Interviewer: The binder covers a mostly helical patch of a DRBM domain-containing protein from leotiomyceta, along with neighbouring loops. It is a nanobody, numbered sequentially along its chain.

Target: MAYKSSSSSSSKQAAPATPWQDRLKQTCRELQVQEPTFQLVSDRRGGRTAWSSKVTVYGTELSARFWYDGKNTNNAKEDAAEVALTWLNSGASSPSTSRGGW

Starting binder: EVQLVESGGGLVQPGGSLRLSCAASDYPLSKYSTGWYRQAPGKGREFVAAILVSGLTVYADSVKGRFTISRDNSKNTVYLQMNSLRAEDTAVYYCAAFNLLSPGLDYWGQGTQVTVSS

Computed backbone of the complex, before any changes:
């Protein structure tokens, strides 16, 4: 598949940036696979709620690497999308050397 | 710079087979995802098949079960085996190399003609 970076996004002022989710969705469309399905997950720790996300792509469920506060659930989806694209591109099941090794 | 050369196109009868090759110079195709696209006269370019860096293969619905993509790293070549060819498979077939993590860094061959005709 040819994947072109287009700079003609029509982002709205109030909407958060979703570059990884956008890339993943476009990749799935261009490869004619089902669009990704995201599932937010939560965990309560010491009176606080943390959020992460799973994403299902090409029959494989992948999980974001990090947990986020409730104001940043879009970041959880972005994390999951980056994990999924990395897996599609290289088959790596863990991008930890690029994100989790610090 | 990656330079891609397609070969293996030609004229074939319906039900026949062809194998297309996409050979690269100056860079290992094992470091890129490689895809095949086709364009028939008067139509837009259409995705056919891809083999990702991971080795995962994906196919357009119109070719599943008939076409098989593969990679031979020792020859730095990606193949498209096309079986049970139909008239609607007639097109110029293009090879492309791309990286899903770095969009906009695509390389394209010049294309090879496949004609399926009685």
């Amino acid at each position: 598949m040819a994947y072109k970076s287009s700079s003609s996004s029509s982002s709205k002022q109030a909407a958060p940036a979703t570059p990884w989710q956008d890339r993943l969705k476009q990749t799935c469309r261009e490869l004619q696979v089902q669009e990704p399905t995201f599932q937010l997950v939560s965990d309560r720790r010491g009176g606080r709620t943390a959020w992460s996300s799973k994403v299902t792509v090409y029959g494989t469920e992948l999980s974001a690497r990090f947990w986020y506060d409730g104001k940043n659930t879009n970041n959880a989806k972005e994390d999951a999308a980056e994990v999924a694209l990395t897996w599609l591109n290289s088959g790596a099941s863990s991008p930890s050397t690029s994100r989790g090794g610090w | 710079e990656v330079q891609l050369v397609e070969s293996g196109g030609g004229l074939v009868q319906p039900g026949g087979s062809l194998r297309l090759s996409c050979a690269a110079s100056d860079y290992p195709l094992s470091k890129y995802s490689t895809g095949w696209y086709r364009q028939a006269p008067g139509k837009g370019r259409e995705f056919v098949a891809a083999i990702l860096v991971s080795g995962l293969t994906v196919y357009a619905d119109s070719v599943k079960g008939r076409f098989t993509i593969s990679r031979d790293n020792s020859k730095n070549t990606v193949y498209l085996q096309m079986n049970s060819l139909r008239a609607e498979d007639t097109a110029v077939y293009y090879c492309a190399a791309f990286n899903l993590l770095s969009p906009g860094l695509d390389y394209w061959g010049q294309g090879t003609q496949v004609t399926v005709s009685s």

How do they meet?

Designer: The binder's CDR3 lies against the target's helical residues W20, R23, T27, L85, L88 and N89. CDR2 reaches target L31, Y58 and the stretch from L88 to S90. All structures and outcomes here come from a prediction model, so real binding may differ.

Interviewer: Suppose S102E goes into CDR3. What happens to binding?

Designer: It likely improves, making this the current lead. Serine has no steady contact, while glutamate just grazes target R23. Opposite charges may help, but so faint a contact explains little.

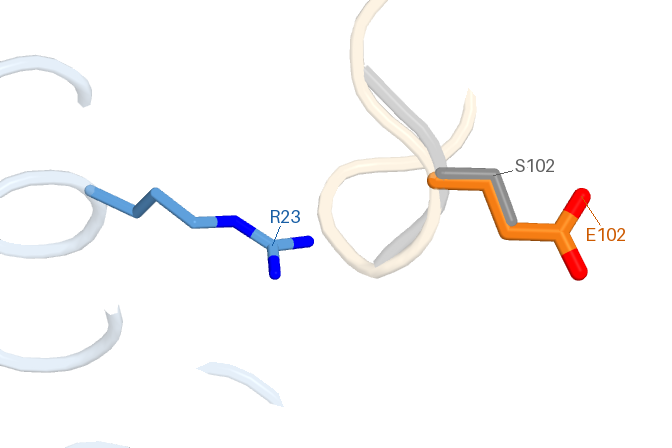
S102E beside target R23, with the old side chain gray, the new one orange and target residues blue. Here and below, any dashes link polar atoms that lie close in one sampled model; the description keeps to bonds found in a majority of the models.

Interviewer: Would L52W in CDR2 bind any differently from the current lead?

Designer: Yes, far more weakly by prediction. Leucine rests against target L88, and with tryptophan the model finds no reliable docking. The large ring probably lacks room.

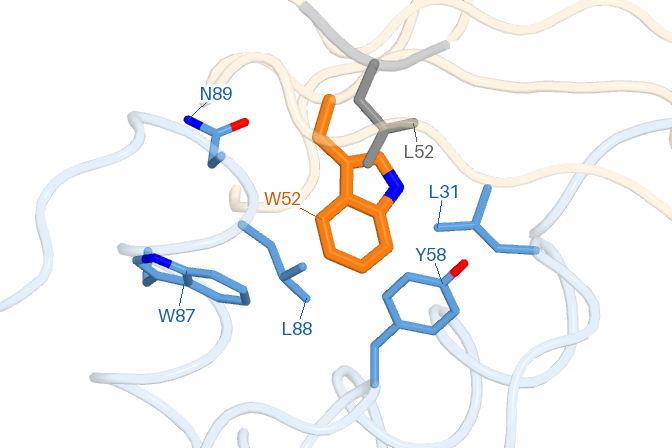
L52W with target L31, Y58, W87, L88 and N89.

Interviewer: Characterise the outcome of L101I in CDR3.

Designer: Severely impaired predicted binding. Leucine touches target W20, L85, T86 and N89, and its backbone hydrogen-bonds to R23. Isoleucine is equally greasy but branches nearer the backbone, and no dependable complex emerges. That suggests shape matters here.

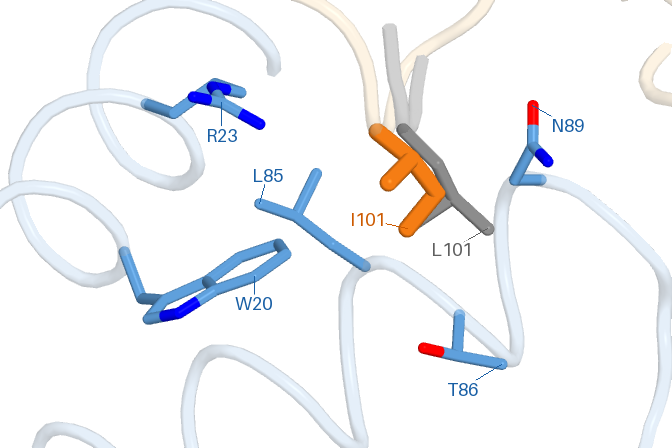
L101I with target W20, R23, L85, T86 and N89.

Interviewer: Real talk, is S33H/L100W/L101S bad news?

Designer: Yes, predicted binding suffers badly, with no settled arrangement. S33 in CDR1 only brushes target N89, but L100 in CDR3 contacts target T27, L85, L88 and N89. Replacing both leucines plausibly disrupts a hydrophobic core, though no single swap can be blamed.

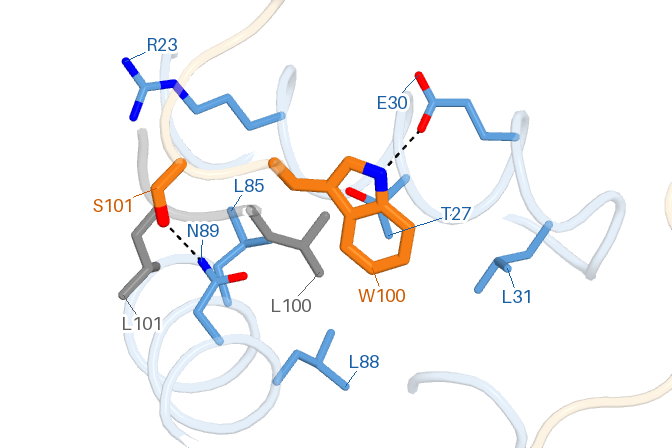
L100W/L101S with target R23, T27, L31, L85, L88 and N89.

Interviewer: Where does L100S land relative to the current lead?

Designer: Far below it in the predictions, without a trustworthy docking. Serine could in principle keep leucine's backbone hydrogen bond to target N89, so the likelier loss is the nonpolar bulk against target T27, L85 and L88.

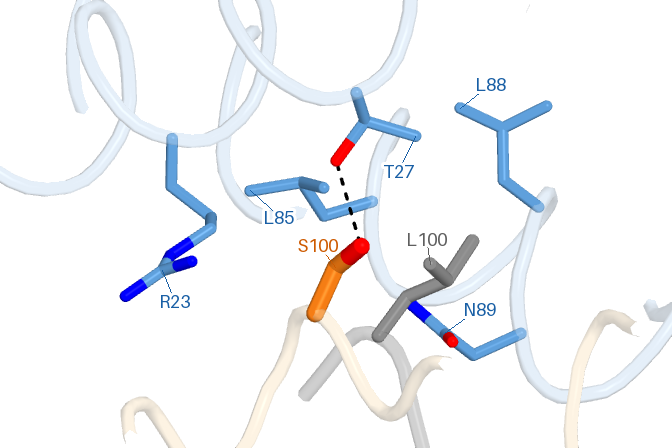
L100S with target R23, T27, L85, L88 and N89.

Interviewer: Suppose CDR2 takes V58F. What happens?

Designer: Binding likely improves, and this becomes the current lead. Valine touches only target L31, whereas phenylalanine also reaches target V33 and Y58, apparently filling out a hydrophobic patch. Nearby, binder S54 gains hydrogen bonds to the backbone of target L88 and N89, and binder L56 meets target W87.

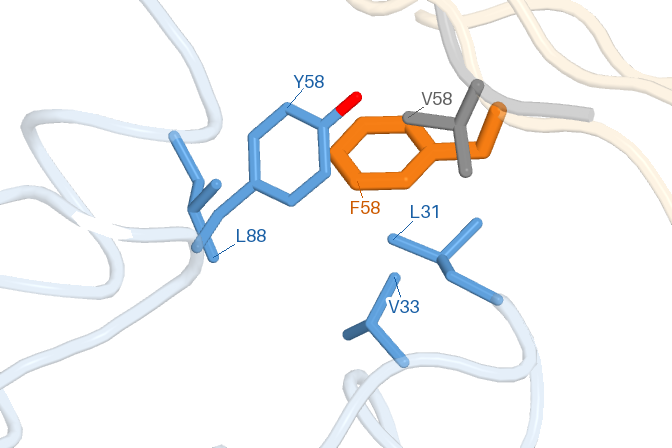
Binder V58F with target L31, V33, Y58 and L88.

Interviewer: Would L101Y change binding?

Designer: Yes, it is expected to be far weaker. Leucine's fit against target W20, L85 and N89 gives way to an uncertain placement. With isoleucine also faring poorly, this site seems to need leucine's particular shape.

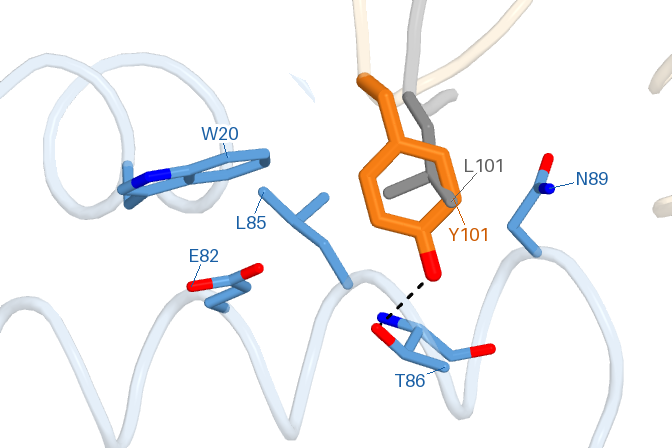
L101Y with target W20, E82, L85, T86 and N89.

Interviewer: Characterise S54N in CDR2.

Designer: Essentially unchanged predicted binding, so the current lead stays. Serine hydrogen-bonds to the backbone of target L88 and pairs backbone to backbone with N89. Asparagine shifts these bonds to target W87 and S90 and leans on L88. Binder L52 gains target L31 and binder L101 bonds to target R23, but binder V53 loses its backbone bond to target N89. It looks like an even trade.

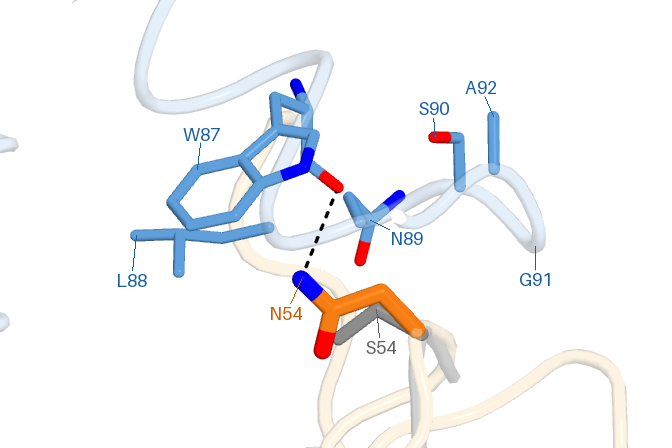
S54N with the target stretch from W87 to A92.

Interviewer: Real talk, is P103L in CDR3 bad news?

Designer: Yes, predicted binding suffers. Both side chains touch target R23. Framework F47 gains target E30, while binder L101 loses target N89. Proline's rigidity may help hold the loop in position.

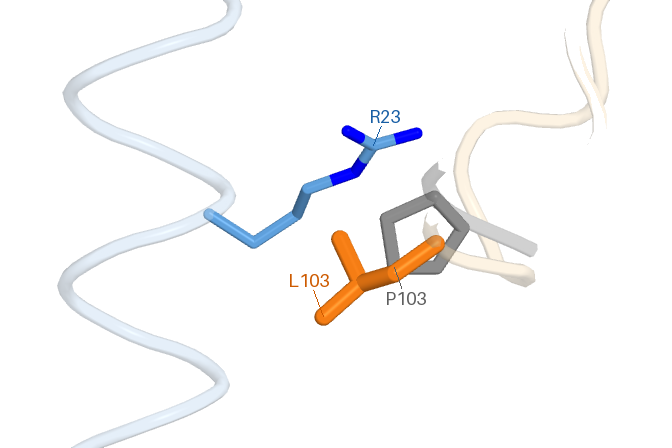
P103L beside target R23.

Interviewer: Where does S54D land?

Designer: Far below the current lead, as modelled, with no credible docking. Serine and asparagine can donate hydrogen bonds to the target's backbone carbonyls. Aspartate cannot, and probably points a negative charge at those oxygens.

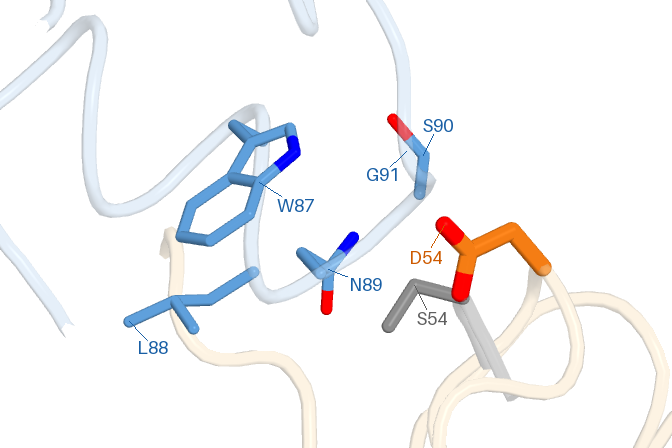
S54D with the target stretch from W87 to G91.

Interviewer: Suppose K31R/V53A/S54N go in together. What then?

Designer: Binding likely improves, and all three carry into the current lead. Binder position 31, in CDR1, has no steady contact either way. In CDR2, A53 touches target N89, giving up valine's backbone bond there and its contact with S90. N54 nestles against target W87 and L88 and hydrogen-bonds to the backbone of W87, L88 and S90, while binder L52 gains target L31. S54N alone is neutral, so the gain seems to need at least one companion swap, though which is unclear.

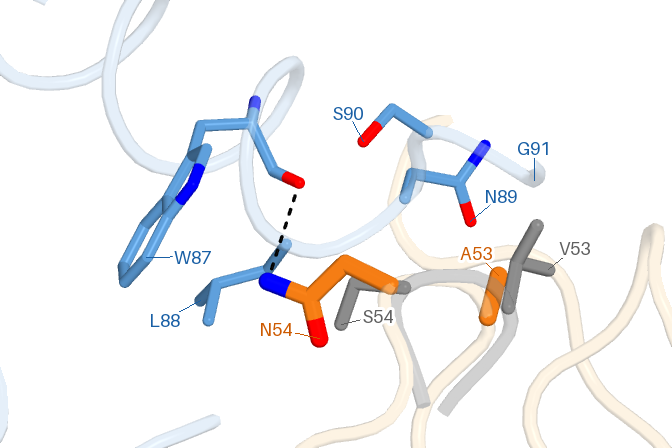
V53A/S54N with the target stretch from W87 to G91.

Interviewer: Would N54V/N99Q/P103W bind any differently?

Designer: Yes, far more weakly by prediction, and the binder cannot be placed reliably. Valine removes the side chain that bonds to target W87's backbone, glutamine lengthens the CDR3 residue that hydrogen-bonds to target N89, and tryptophan replaces the proline beside target R23. Any of these could contribute.

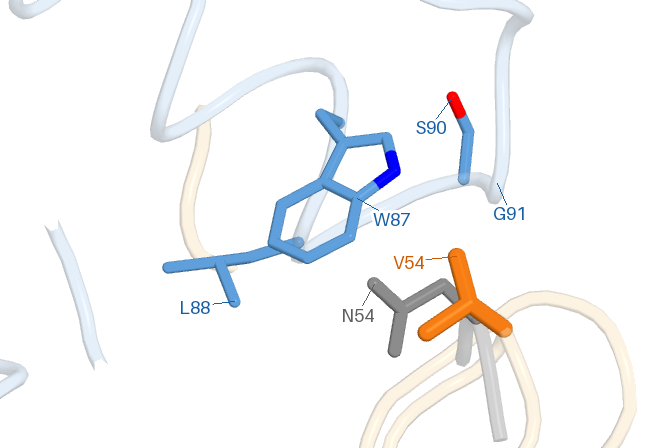
N54V with target W87, L88, S90 and G91.

Interviewer: Characterise N54D/F58Y/L101Y.

Designer: Heavily impaired predicted binding, with no convincing complex. Aspartate at 54 and tyrosine at 101 each do similar damage alone in an earlier lead. We therefore learn little about adding a hydroxyl to the binder's F58, which faces target L31, V33 and Y58.

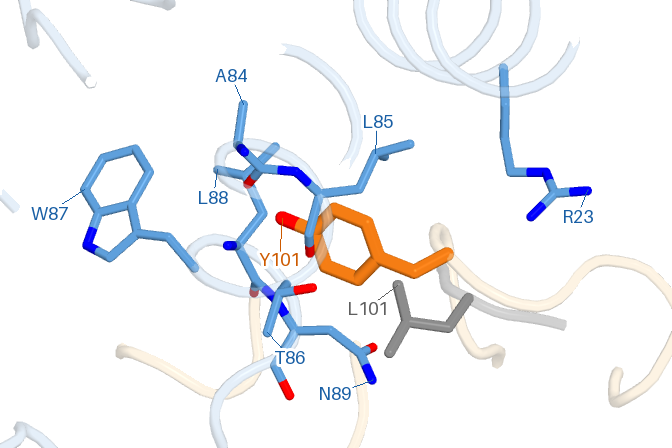
L101Y, with the variant laid onto the earlier design's pose, near target R23 and A84 through N89.

Interviewer: Real talk, is N54I bad news?

Designer: Yes, computed binding drops. Isoleucine touches target W87, S90 and G91, but asparagine's hydrogen bonds vanish. Binder L52 also loses target L31, and binder A53 loses target N89. Nonpolar contact seems a poor substitute for hydrogen bonding here.

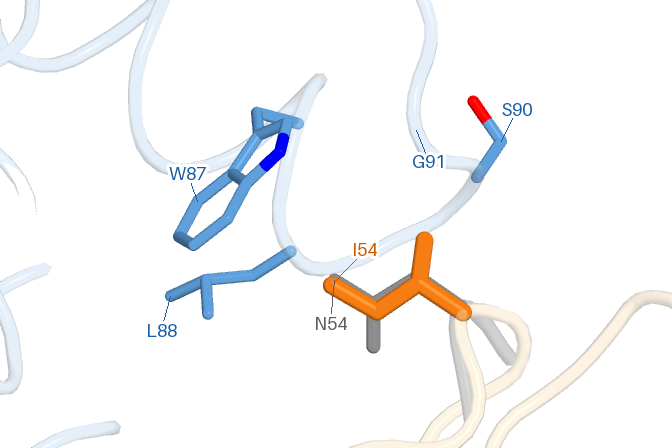
N54I, with the old binder laid onto the new pose, near target W87, L88, S90 and G91.

Interviewer: Where does S33N in CDR1 land?

Designer: Above the current lead in the predictions, so it takes over. Serine merely skims target L88 and N89, whereas the longer asparagine hydrogen-bonds to N89, plausibly the source of the gain. Binder R31 adds a backbone bond with target S93, and binder A53 moves from target N89 to G91 and A92. That comes at the cost of binder L52's contact with target L31 and binder N54's backbone-to-backbone bond with target L88.

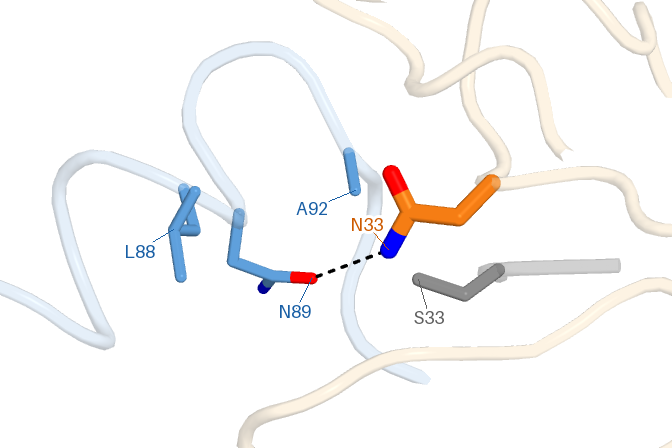
Binder S33N with target L88, N89 and A92.

Interviewer: Suppose CDR2 takes Y59F. What happens?

Designer: Probably little change in binding, and the current lead stays. Either ring only grazes target L31 and Q32, so the hydroxyl seems to matter little. Binder L101 picks up target P95 without evident benefit.

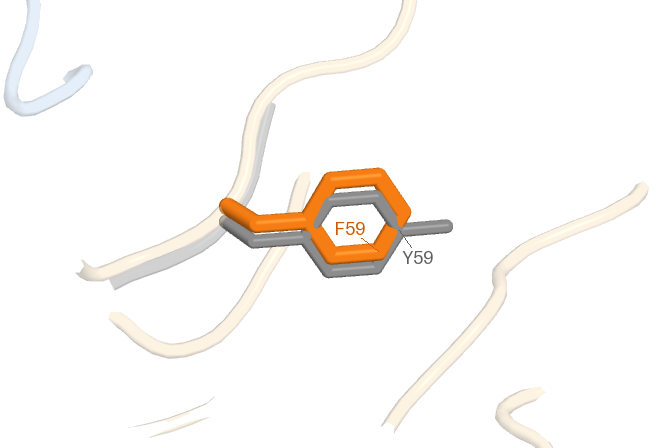
Y59F, with no target residue close enough to be drawn.

Interviewer: Which design comes out best overall?

Designer: The one carrying K31R/S33N/V53A/S54N/V58F/S102E. It is predicted to bind far better than the start, with a confidently modelled interface.

Final binder: EVQLVESGGGLVQPGGSLRLSCAASDYPLSRYNTGWYRQAPGKGREFVAAILANGLTFYADSVKGRFTISRDNSKNTVYLQMNSLRAEDTAVYYCAAFNLLEPGLDYWGQGTQVTVSS

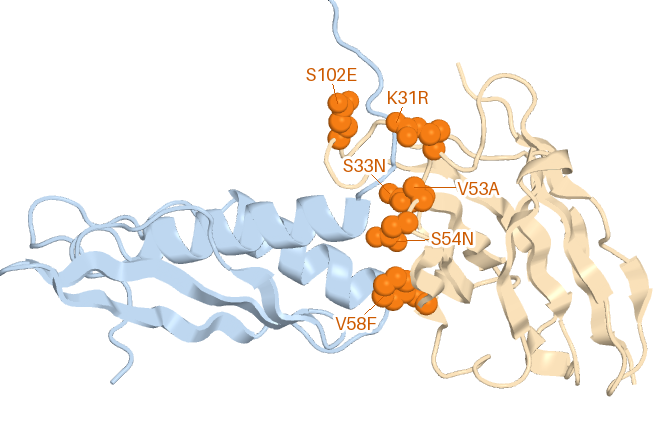
The whole final complex, with the target pale blue, the binder pale orange and the side chains that differ from the start as orange spheres.

Interviewer: So what does this target want from a binder?

Designer: The predictions favor leucines at binder 100 and 101, covering the helical surface around target W20, T27, L85 and L88, with proline at 103. They favor leucine at 52 against target L88, and phenylalanine at 58 against target L31, V33 and Y58.

Around that core, they favor neutral hydrogen-bonding side chains. Asparagines at binder 33 and 99 engage target N89, though 99 is never varied alone. Asparagine or serine at 54 engages the target backbone between W87 and S90. Glutamate at 102 also helps, for less certain reasons.

They disfavor tryptophan at binder 52, serine at 100, isoleucine or tyrosine at 101, leucine at 103, and aspartate or isoleucine at 54.